# A nanobody against bacterial aspartate 1-decarboxylase

This site on bacterial aspartate 1-decarboxylase posed a problem of mixed chemistry. Its strands and loops presented tyrosine rings, small polar residues, carboxylates and arginines, so a nanobody had to cover nonpolar surface while accommodating charges of both signs. All structures and outcomes below came from computational prediction, with nothing measured at the bench.

Target sequence: MLRAFLRSKIHRATVTHVDVEYEGSLSLDEDLMTAAGLWPFERIDVWNVSNGERFSTYIIRGEKGSRQVGVYGAAGRKVKVGDIIIIAAYAYLEDDEVEFFTPKIVLMEEGNRIGRVK

Starting nanobody: EVQLAESGGGLVEPGGSLRLSCAASGRTSLINDMGWGRQAPGKQRELVATISFFGRTNYVDSVKGRFTISRDNAKNTVYLQMNSLKPEDTAVYYCNAKLLPPFAGSEESWGQGTQVTVSS

Predicted complex (target, then binder):
Amino acid sequence: MLRAFLRSKIHRATVTHVDVEYEGSLSLDEDLMTAAGLWPFERIDVWNVSNGERFSTYIIRGEKGSRQVGVYGAAGRKVKVGDIIIIAAYAYLEDDEVEFFTPKIVLMEEGNRIGRVK
Amino acid sequence: EVQLAESGGGLVEPGGSLRLSCAASGRTSLINDMGWGRQAPGKQRELVATISFFGRTNYVDSVKGRFTISRDNAKNTVYLQMNSLKPEDTAVYYCNAKLLPPFAGSEESWGQGTQVTVSS
């Protein structure tokens, strides 16, 4: 039986760019993607701490070192620049994979600096 | 599609001060880093000060301690406070913006420039 489990979470990133006129996506600084183990076009859930909105989208690669978190297309209606968000990705695990599975958690610091990774 | 408009240049005596401003217009939603470059006669343009979206600054050694870059994200405006000006600072000063379009690599935009002349 496959069950969905939290695989990765970026906790409290700051939205840096919003534009509803571009194709729907969420761009992440490549350093953030590496720290969180996230891939281009991977489905993510986003929880907006600032306004309570929730949505799903997919990741596109952002320039390394930019510290960007950009929200584009229809999802841009659910965020503003400066909002604090949580980004979550899930994995489907078989029953025998569950016991030793550990999600990767990235705790953000001010200015989208990568803090603790656990 | 970002336009950058510089202001604040002029003629000043050595040791004097000037404050440059640059306002961005157009598709400003893509702007990440902003900065100032300068080009003296017969030389290549060089970035002298940059400021990230979150306010991290960088300067070339020749202006450290004399120039201060700042930005107002709400107004899409970047400033350069230039103190203790020297004749060597004489140049056309250009506003710079680094754009991060989705699905593409970064792009740069430069303004038209404003002349700064430091002479007695």

Residues are numbered sequentially along each chain, without an antibody numbering scheme. Each mutant was built from and compared with the parent sequence, meaning the best design up to that point. Substitutions were always in the binder, and the enzyme's residues are marked as the target's.

## The aromatic contacts of CDR2 and CDR3

The first mutant combined Arg56 to Asp with Pro102 to Phe. Arg56, in CDR2, sat near the like charge of target Arg67, and Pro102, in CDR3, lay against target Tyr22 and Tyr72. The mutant's predicted affinity was lower than the parent's. Asp56 formed salt bridges with target Arg67 and Arg113, and Phe102 added target Ile60 to the proline's partners. However, Phe103 lost target Glu23 and Tyr58, and Leu100 traded target Glu63 for His17. The larger ring may have disturbed CDR3 enough to outweigh the charge pairing.

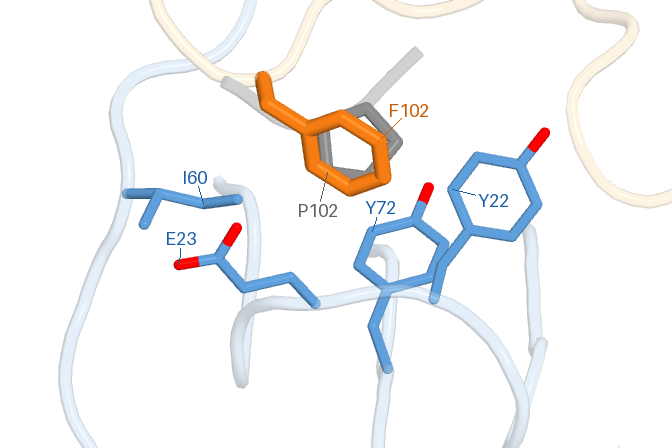
Pro102 to Phe beside target Tyr22, Glu23, Ile60 and Tyr72, with the old side chain gray, the new one orange and target residues blue. Each close-up shows one of several predicted models, with close polar atoms joined by dashes; only those that persist from model to model count as bonds in the text.

Arg27 to Leu was paired with Phe54 to Leu. Arg27, in CDR1, made a salt bridge with target Asp19 and touched target Tyr22, while Phe54, in CDR2, covered target Thr14, Thr16, Gly111 and Asn112. Under these substitutions, computed affinity moved downward. Leu27 kept the tyrosine contact without the salt bridge, and Leu54 reached only target Thr16 and Gly111. Either loss could have mattered, and a new contact between Leu30 and target Tyr72 evidently did not compensate.

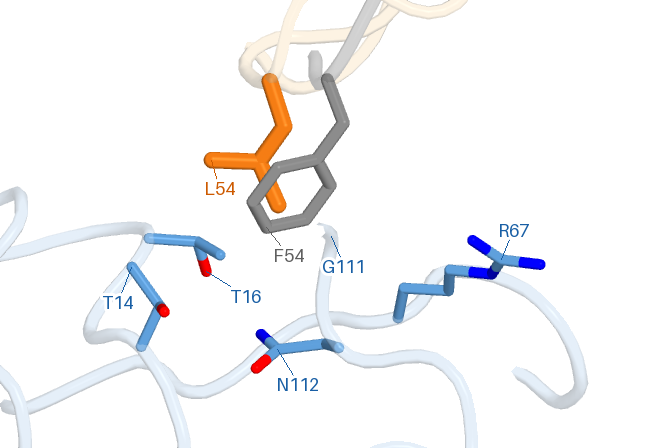
Phe54 to Leu among target Thr14, Thr16, Arg67, Gly111 and Asn112.

Arg56 to Tyr removed the charge near target Arg67, and Leu100 to Tyr enlarged a CDR3 residue resting on target Glu63 and Gln68. When both were introduced, predicted binding was weakened. Tyr56 only grazed target Arg67 and Glu110. Tyr100 added target Ser66, but Ser106 lost its hydrogen bond to target Glu63, suggesting that the extra bulk came at a neighbor's expense.

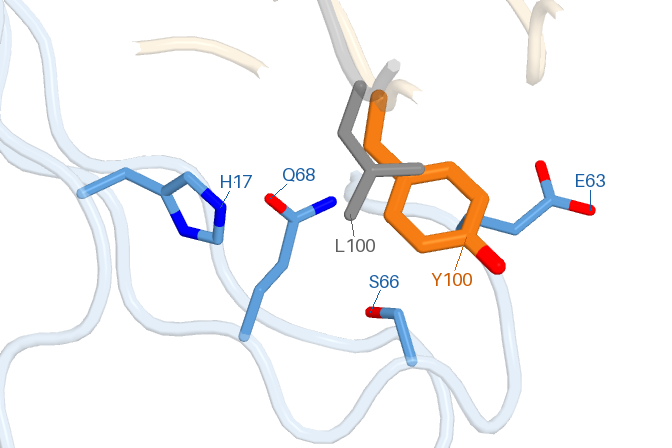
Leu100 to Tyr with target His17, Glu63, Ser66 and Gln68.

Phe54 to Tyr added a hydroxyl to the ring over target Thr14 and Thr16. With it came Phe103 to Met, replacing the CDR3 ring that met target Glu23, Tyr58 and Ile60. Modelled affinity was far lower than the parent's. No reliable binding arrangement emerged, so new contacts could not be read. Possibly the hydroxyl fitted poorly, or flexible methionine could not replace a flat ring.

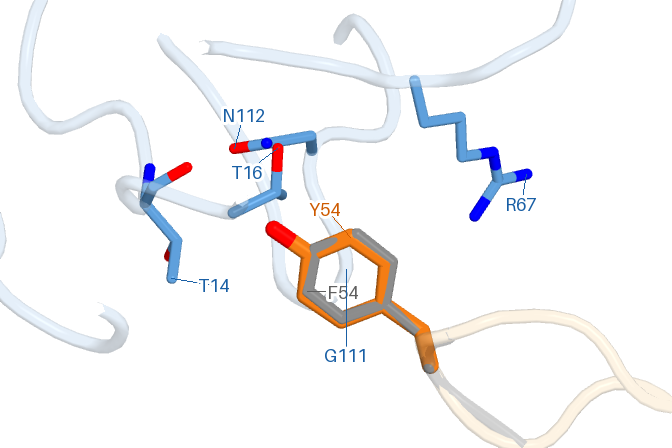
Phe54 to Tyr laid onto the parent's pose, with target Thr14, Thr16, Arg67, Gly111 and Asn112.

Arg27 to Lys preserved the positive charge beside target Asp19, while Phe54 to Thr shortened the side chain spanning target Thr16 and Gly111. Predicted affinity fell sharply, and the nanobody could not be placed with any certainty. Threonine offers much less nonpolar surface than phenylalanine, a plausible cause, although the lysine's share was unknown.

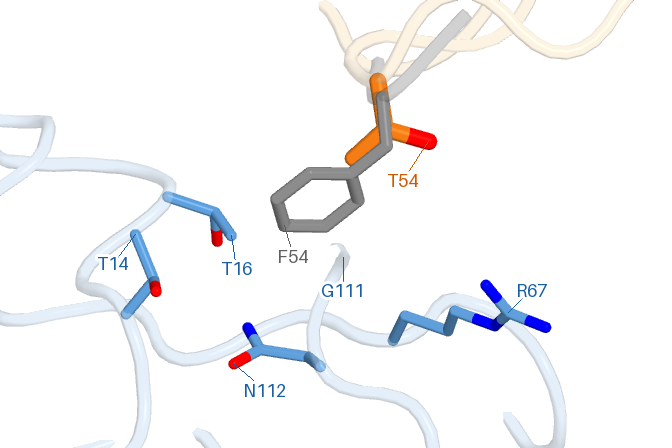
Phe54 to Thr near target Thr14, Thr16, Gly111 and Asn112.

Phe54 to His and Arg56 to Lys altered the residues facing target Thr16 and Arg67, respectively. With this pair, computed binding was greatly weakened, and the model settled on no clear complex. Histidine is smaller and more polar than phenylalanine, and lysine would have left the like charges unresolved.

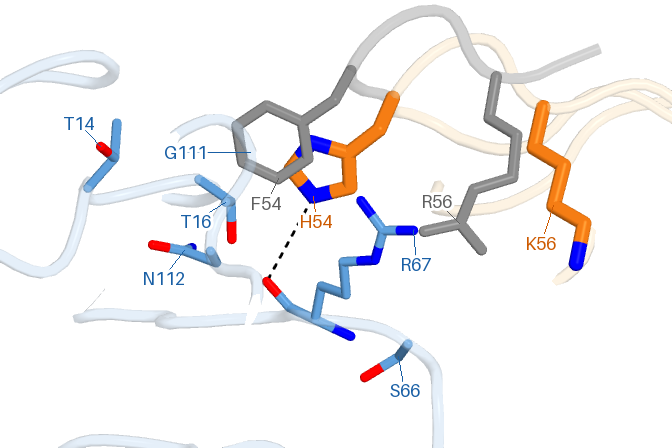
Phe54 to His and Arg56 to Lys near target Thr14, Thr16, Ser66, Arg67, Gly111 and Asn112.

Phe54 to Leu was tried again, now with Phe103 to Leu, replacing the rings on target Thr16 and on target Tyr58 and Ile60. Affinity was predicted to be much lower than the parent's, with no trustworthy pose. Leu54 had still allowed a defined complex when Phe103 was present, so losing both rings may have removed too much packing, despite leucine's hydrophobicity.

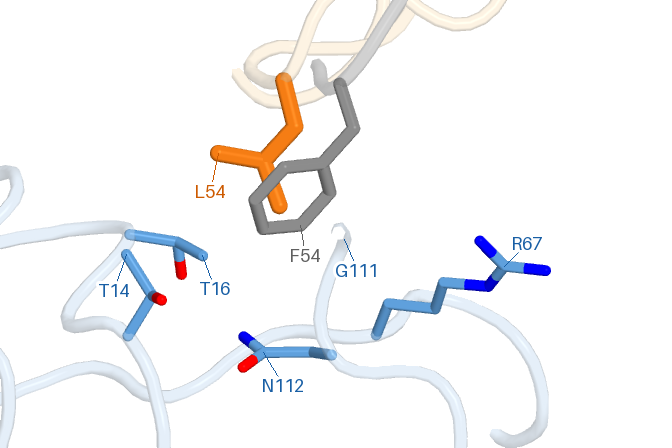
Phe54 to Leu facing target Thr14, Thr16, Arg67, Gly111 and Asn112.

## The charged residues and their neighbors

One mutant carried Arg56 to Lys, Asn58 to Lys, Ser106 to Thr and Glu108 to Asp. Arg56 lay near target Arg67 and Ser106 hydrogen-bonded to target Glu63, whereas Asn58 and Glu108 had no persistent partners. Expected affinity moved downward. Thr106 kept the hydrogen bond, and Lys58 and Asp108 stayed out of steady contact. Lys56 still faced a like charge, Lys98 lost its salt bridge to target Glu63, and Phe103 lost target Tyr58. Those indirect losses may explain the decline, but could not be traced to one substitution.

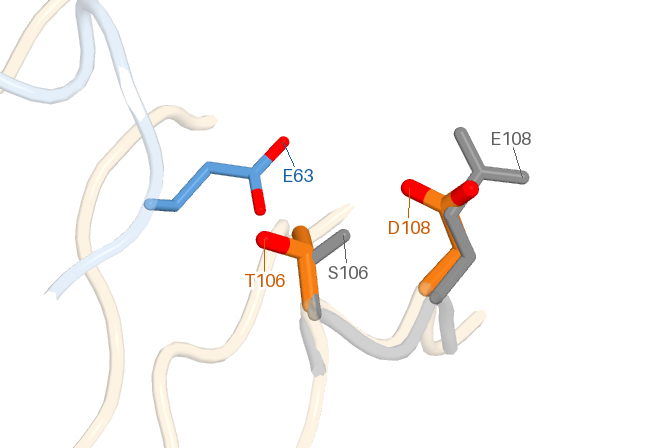
Ser106 to Thr and Glu108 to Asp, with target Glu63.

Another combined Leu30 to Glu, Phe53 to Leu, Arg56 to Glu and Ser106 to Arg. Leu30 had rested on target Tyr22 and Phe53 on target Thr16 and Val81, while Arg56 faced target Arg67 and Ser106 bonded to target Glu63. Predicted binding was improved, and this mutant became the parent sequence.

Glu30 hydrogen-bonded to target Tyr22, Glu56 formed salt bridges with target Arg67 and Arg113, and Arg106 lay along target Glu63 and paired with its charge. Leu100 gained target Ser66, while Leu53 merely brushed target Thr16 and His17. The salt bridges of Arg27 and Lys98 disappeared, as did the contact of Phe54 with target Thr14. Better charge complementarity probably outweighed these losses, though no substitution could be credited alone.

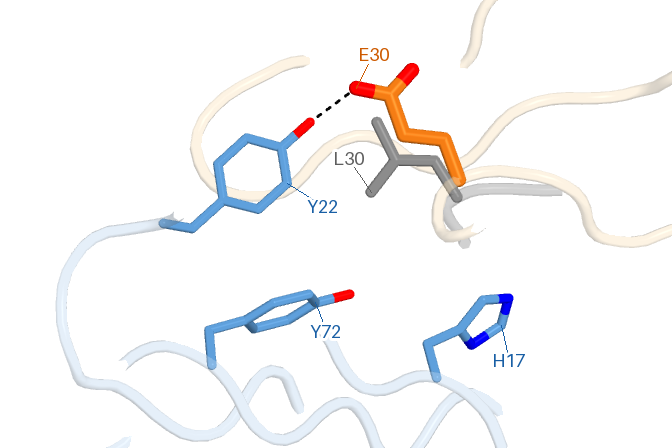
Leu30 to Glu beside target His17, Tyr22 and Tyr72.

The new parent received Asn32 to Leu, Phe54 to Leu, Leu100 to Glu and Arg106 to Ser. Asn32 lightly touched target His17 and Ser66, and Phe54 covered target Thr16, Arg67, Gly111 and Asn112. Leu100 lay on target Glu63, Ser66 and Gln68, and Arg106 paired with the same glutamate. Computed affinity was far lower, and no dependable pose was found. Adding a carboxylate near target Glu63 while removing its positive partner was probably unfavorable, as was losing the ring at 54.

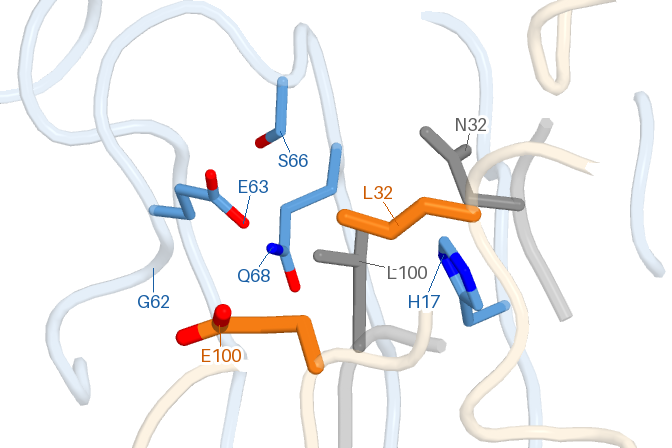
Leu100 to Glu and Asn32 to Leu near target His17, Gly62, Glu63, Ser66 and Gln68.

Glu56 to Asp shortened the acid paired with target Arg67 and Arg113, and Phe103 to Tyr added a hydroxyl to the ring on target Glu23 and Ile60. Under these substitutions, predicted affinity moved upward, and both were carried into the parent sequence. Asp56 retained the salt bridges, while Tyr103 kept the packing and hydrogen-bonded to target Tyr58. Ser52 gained a hydrogen bond to target Arg67, and Phe54 recovered target Thr14. The shorter acid may have seated CDR2 more closely, and the hydroxyl had found a partner, but their contributions were not separated.

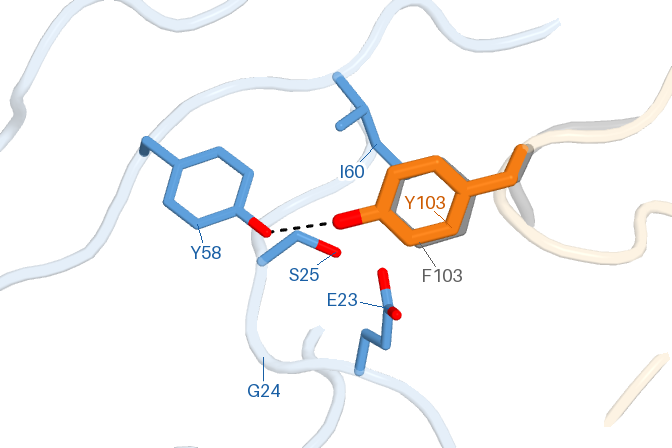
Phe103 to Tyr with target Glu23, Gly24, Ser25, Tyr58 and Ile60.

## Packing and polar contacts across the three loops

Leu100 to Tyr was combined with Pro102 to Leu. Leu100 contacted target Glu63, Ser66 and Gln68, with a backbone hydrogen bond to the last, and Pro102 lay on target Tyr22 and Tyr72. Modelled binding was severely weakened. Tyr100 lost target Gln68, and although Leu102 reached target Ile60, Tyr103 no longer bonded to target Tyr58. Asn32 exchanged its packing on target His17 for a hydrogen bond to the backbone of target Ser66, and Leu53 settled on target Thr16. As in earlier mutants, larger residues at 100 or 102 appeared to unsettle neighboring CDR3 contacts.

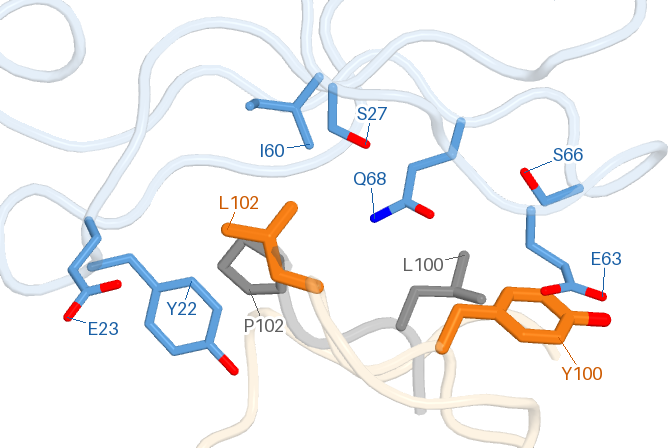
Pro102 to Leu and Leu100 to Tyr with target Tyr22, Ile60, Glu63, Ser66 and Gln68.

Glu30 to Met, Ser52 to Arg, Leu53 to Tyr and Phe54 to Tyr were made together. Glu30 and Ser52 had hydrogen-bonded to target Tyr22 and Arg67, respectively, Leu53 had skimmed target Thr16 and His17, and Phe54 had filled its patch around target Thr16. Predicted affinity was far below the parent's, and the nanobody shifted position.

Arg52 paired with target Glu63 and bonded to the backbone of target Lys64 and Gly65. Tyr53 engaged target Thr16 and His17, and Arg27 regained target Asp19. However, Met30 left target Tyr22, Tyr54 lost target Thr14 and Asn112, Asp56 lost target Arg113, and Asp33 came near the like charge of target Glu63. The enlarged CDR2 seemingly made its new bonds by displacing better ones.

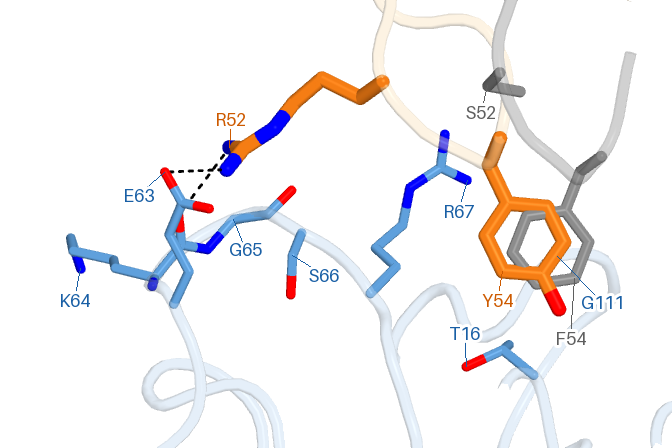
Phe54 to Tyr and Ser52 to Arg near target Thr16, Glu63, Lys64, Gly65, Arg67 and Gly111.

In CDR1, Ser29 to Arg replaced a hydrogen-bond partner of target Asp19, and Ile31 to Thr changed a residue with a backbone hydrogen bond to target His17. Computed affinity declined. Arg29 formed a salt bridge with target Asp19 and Thr31 kept the backbone bond, but Glu30 stopped packing against target Tyr22. These contacts did not clearly explain the result.

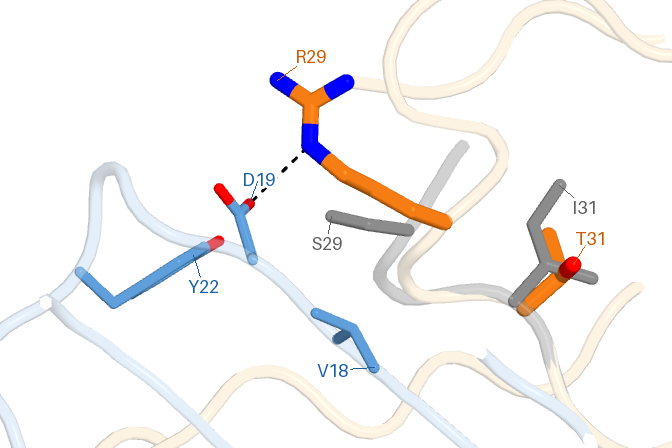
Ser29 to Arg and Ile31 to Thr beside target Val18, Asp19 and Tyr22.

Leu53 to Asn, Asp56 to Pro, Leu100 to Ser and Tyr103 to His were introduced together. Leu53 hardly met the target, but Asp56 paired with target Arg67 and Arg113, Leu100 lay across target Glu63, Ser66 and Gln68, and Tyr103 bonded to target Tyr58. Expected binding was greatly weakened, with no well-defined complex. Removing the acid while shrinking both CDR3 side chains probably cost too much charge pairing and packing.

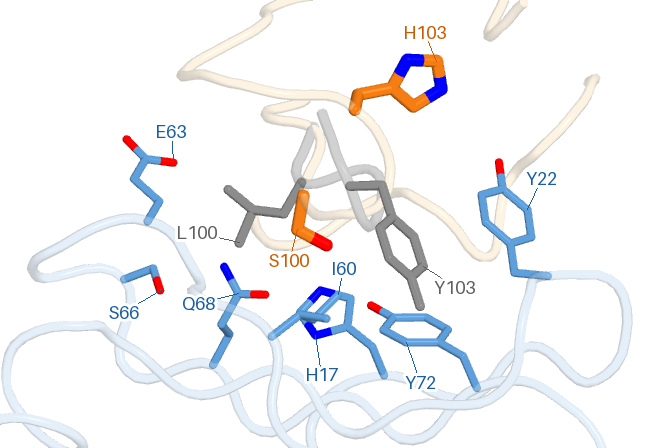
Leu100 to Ser and Tyr103 to His near target His17, Tyr22, Ile60, Glu63, Ser66, Gln68 and Tyr72.

Glu30 to Phe replaced the hydrogen-bond partner of target Tyr22, and Phe54 to Asn replaced the ring spanning target Thr14, Thr16, Arg67, Gly111 and Asn112. Predicted affinity was much lower than the parent's, and placement was uncertain. Phenylalanine could not keep the side-chain hydrogen bond, and small, polar asparagine was unlikely to cover the patch.

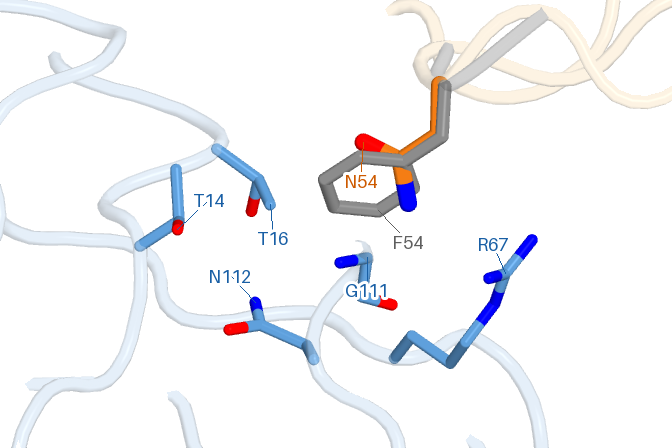
Phe54 to Asn laid onto the parent's pose, with target Thr14, Thr16, Arg67, Gly111 and Asn112.

Leu53 to Phe and Asp56 to Arg restored starting residues where leucine had grazed target Thr16 and His17 and aspartate had paired with target Arg67 and Arg113. Modelled affinity dropped steeply, leaving no credible pose. Returning a positive charge to the target's arginines was the likelier cause, although the starting design had accommodated both residues, so the other accumulated substitutions probably mattered too.

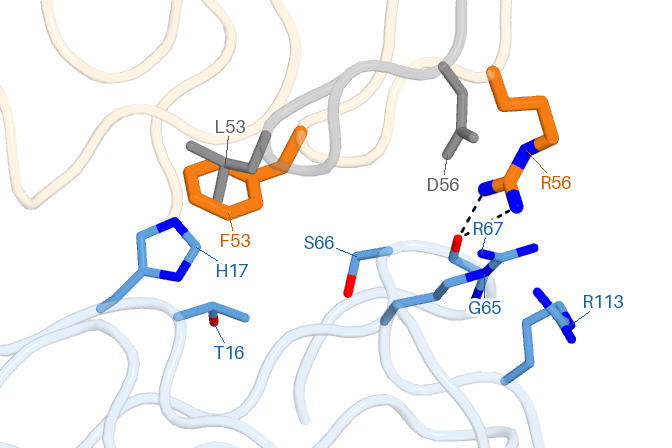
Leu53 to Phe and Asp56 to Arg near target Thr16, His17, Ser66, Arg67 and Arg113.

## The whole interface

The best design carried Leu30 to Glu, Phe53 to Leu, Arg56 to Asp, Phe103 to Tyr and Ser106 to Arg. It was predicted to bind far better than the starting nanobody, although its modelled interface was only moderately certain.

Final nanobody: EVQLAESGGGLVEPGGSLRLSCAASGRTSEINDMGWGRQAPGKQRELVATISLFGDTNYVDSVKGRFTISRDNAKNTVYLQMNSLKPEDTAVYYCNAKLLPPYAGREESWGQGTQVTVSS

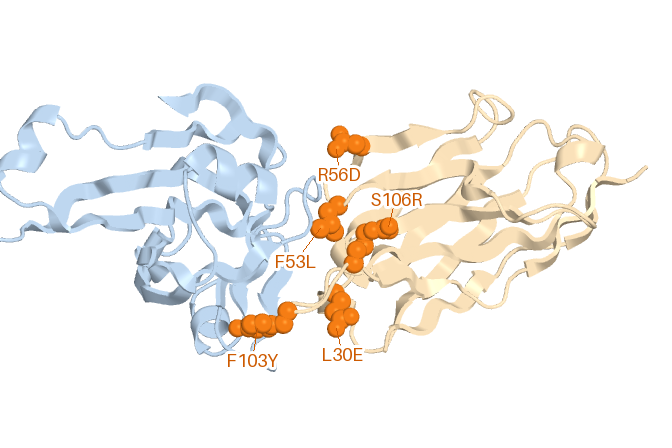
The whole final complex, with the target pale blue, the binder pale orange and side chains that differ from the start as orange spheres.

In CDR2, the predictions favored phenylalanine at 54, spread over target Thr14, Thr16, Arg67, Gly111 and Asn112. Every mutant that replaced it fared worse, though each carried other substitutions. They also favored an acid at 56 facing target Arg67 and Arg113, with a small hydrogen-bonding serine at 52. The acid did not guarantee a gain, as its pairing with Phe102 showed.

In CDR3, they favored leucine at 100 against target Glu63, Ser66 and Gln68, compact proline at 102 against target Tyr22 and Tyr72, and tyrosine at 103 to pack on target Ile60 and bond to target Tyr58. Arginine at 106 suited target Glu63, though only its packing persisted in the final model. In CDR1, the favored arrangement had Ser29 bonded to target Asp19, Glu30 to target Tyr22, and Ile31 and Asn32 against target His17.

The predictions argued against a positive charge at 56, smaller or more polar residues at 54, loss of the six-membered ring at 103, and extra bulk at 100 or 102. A new salt bridge or a larger contact patch was not enough when neighboring residues lost their partners.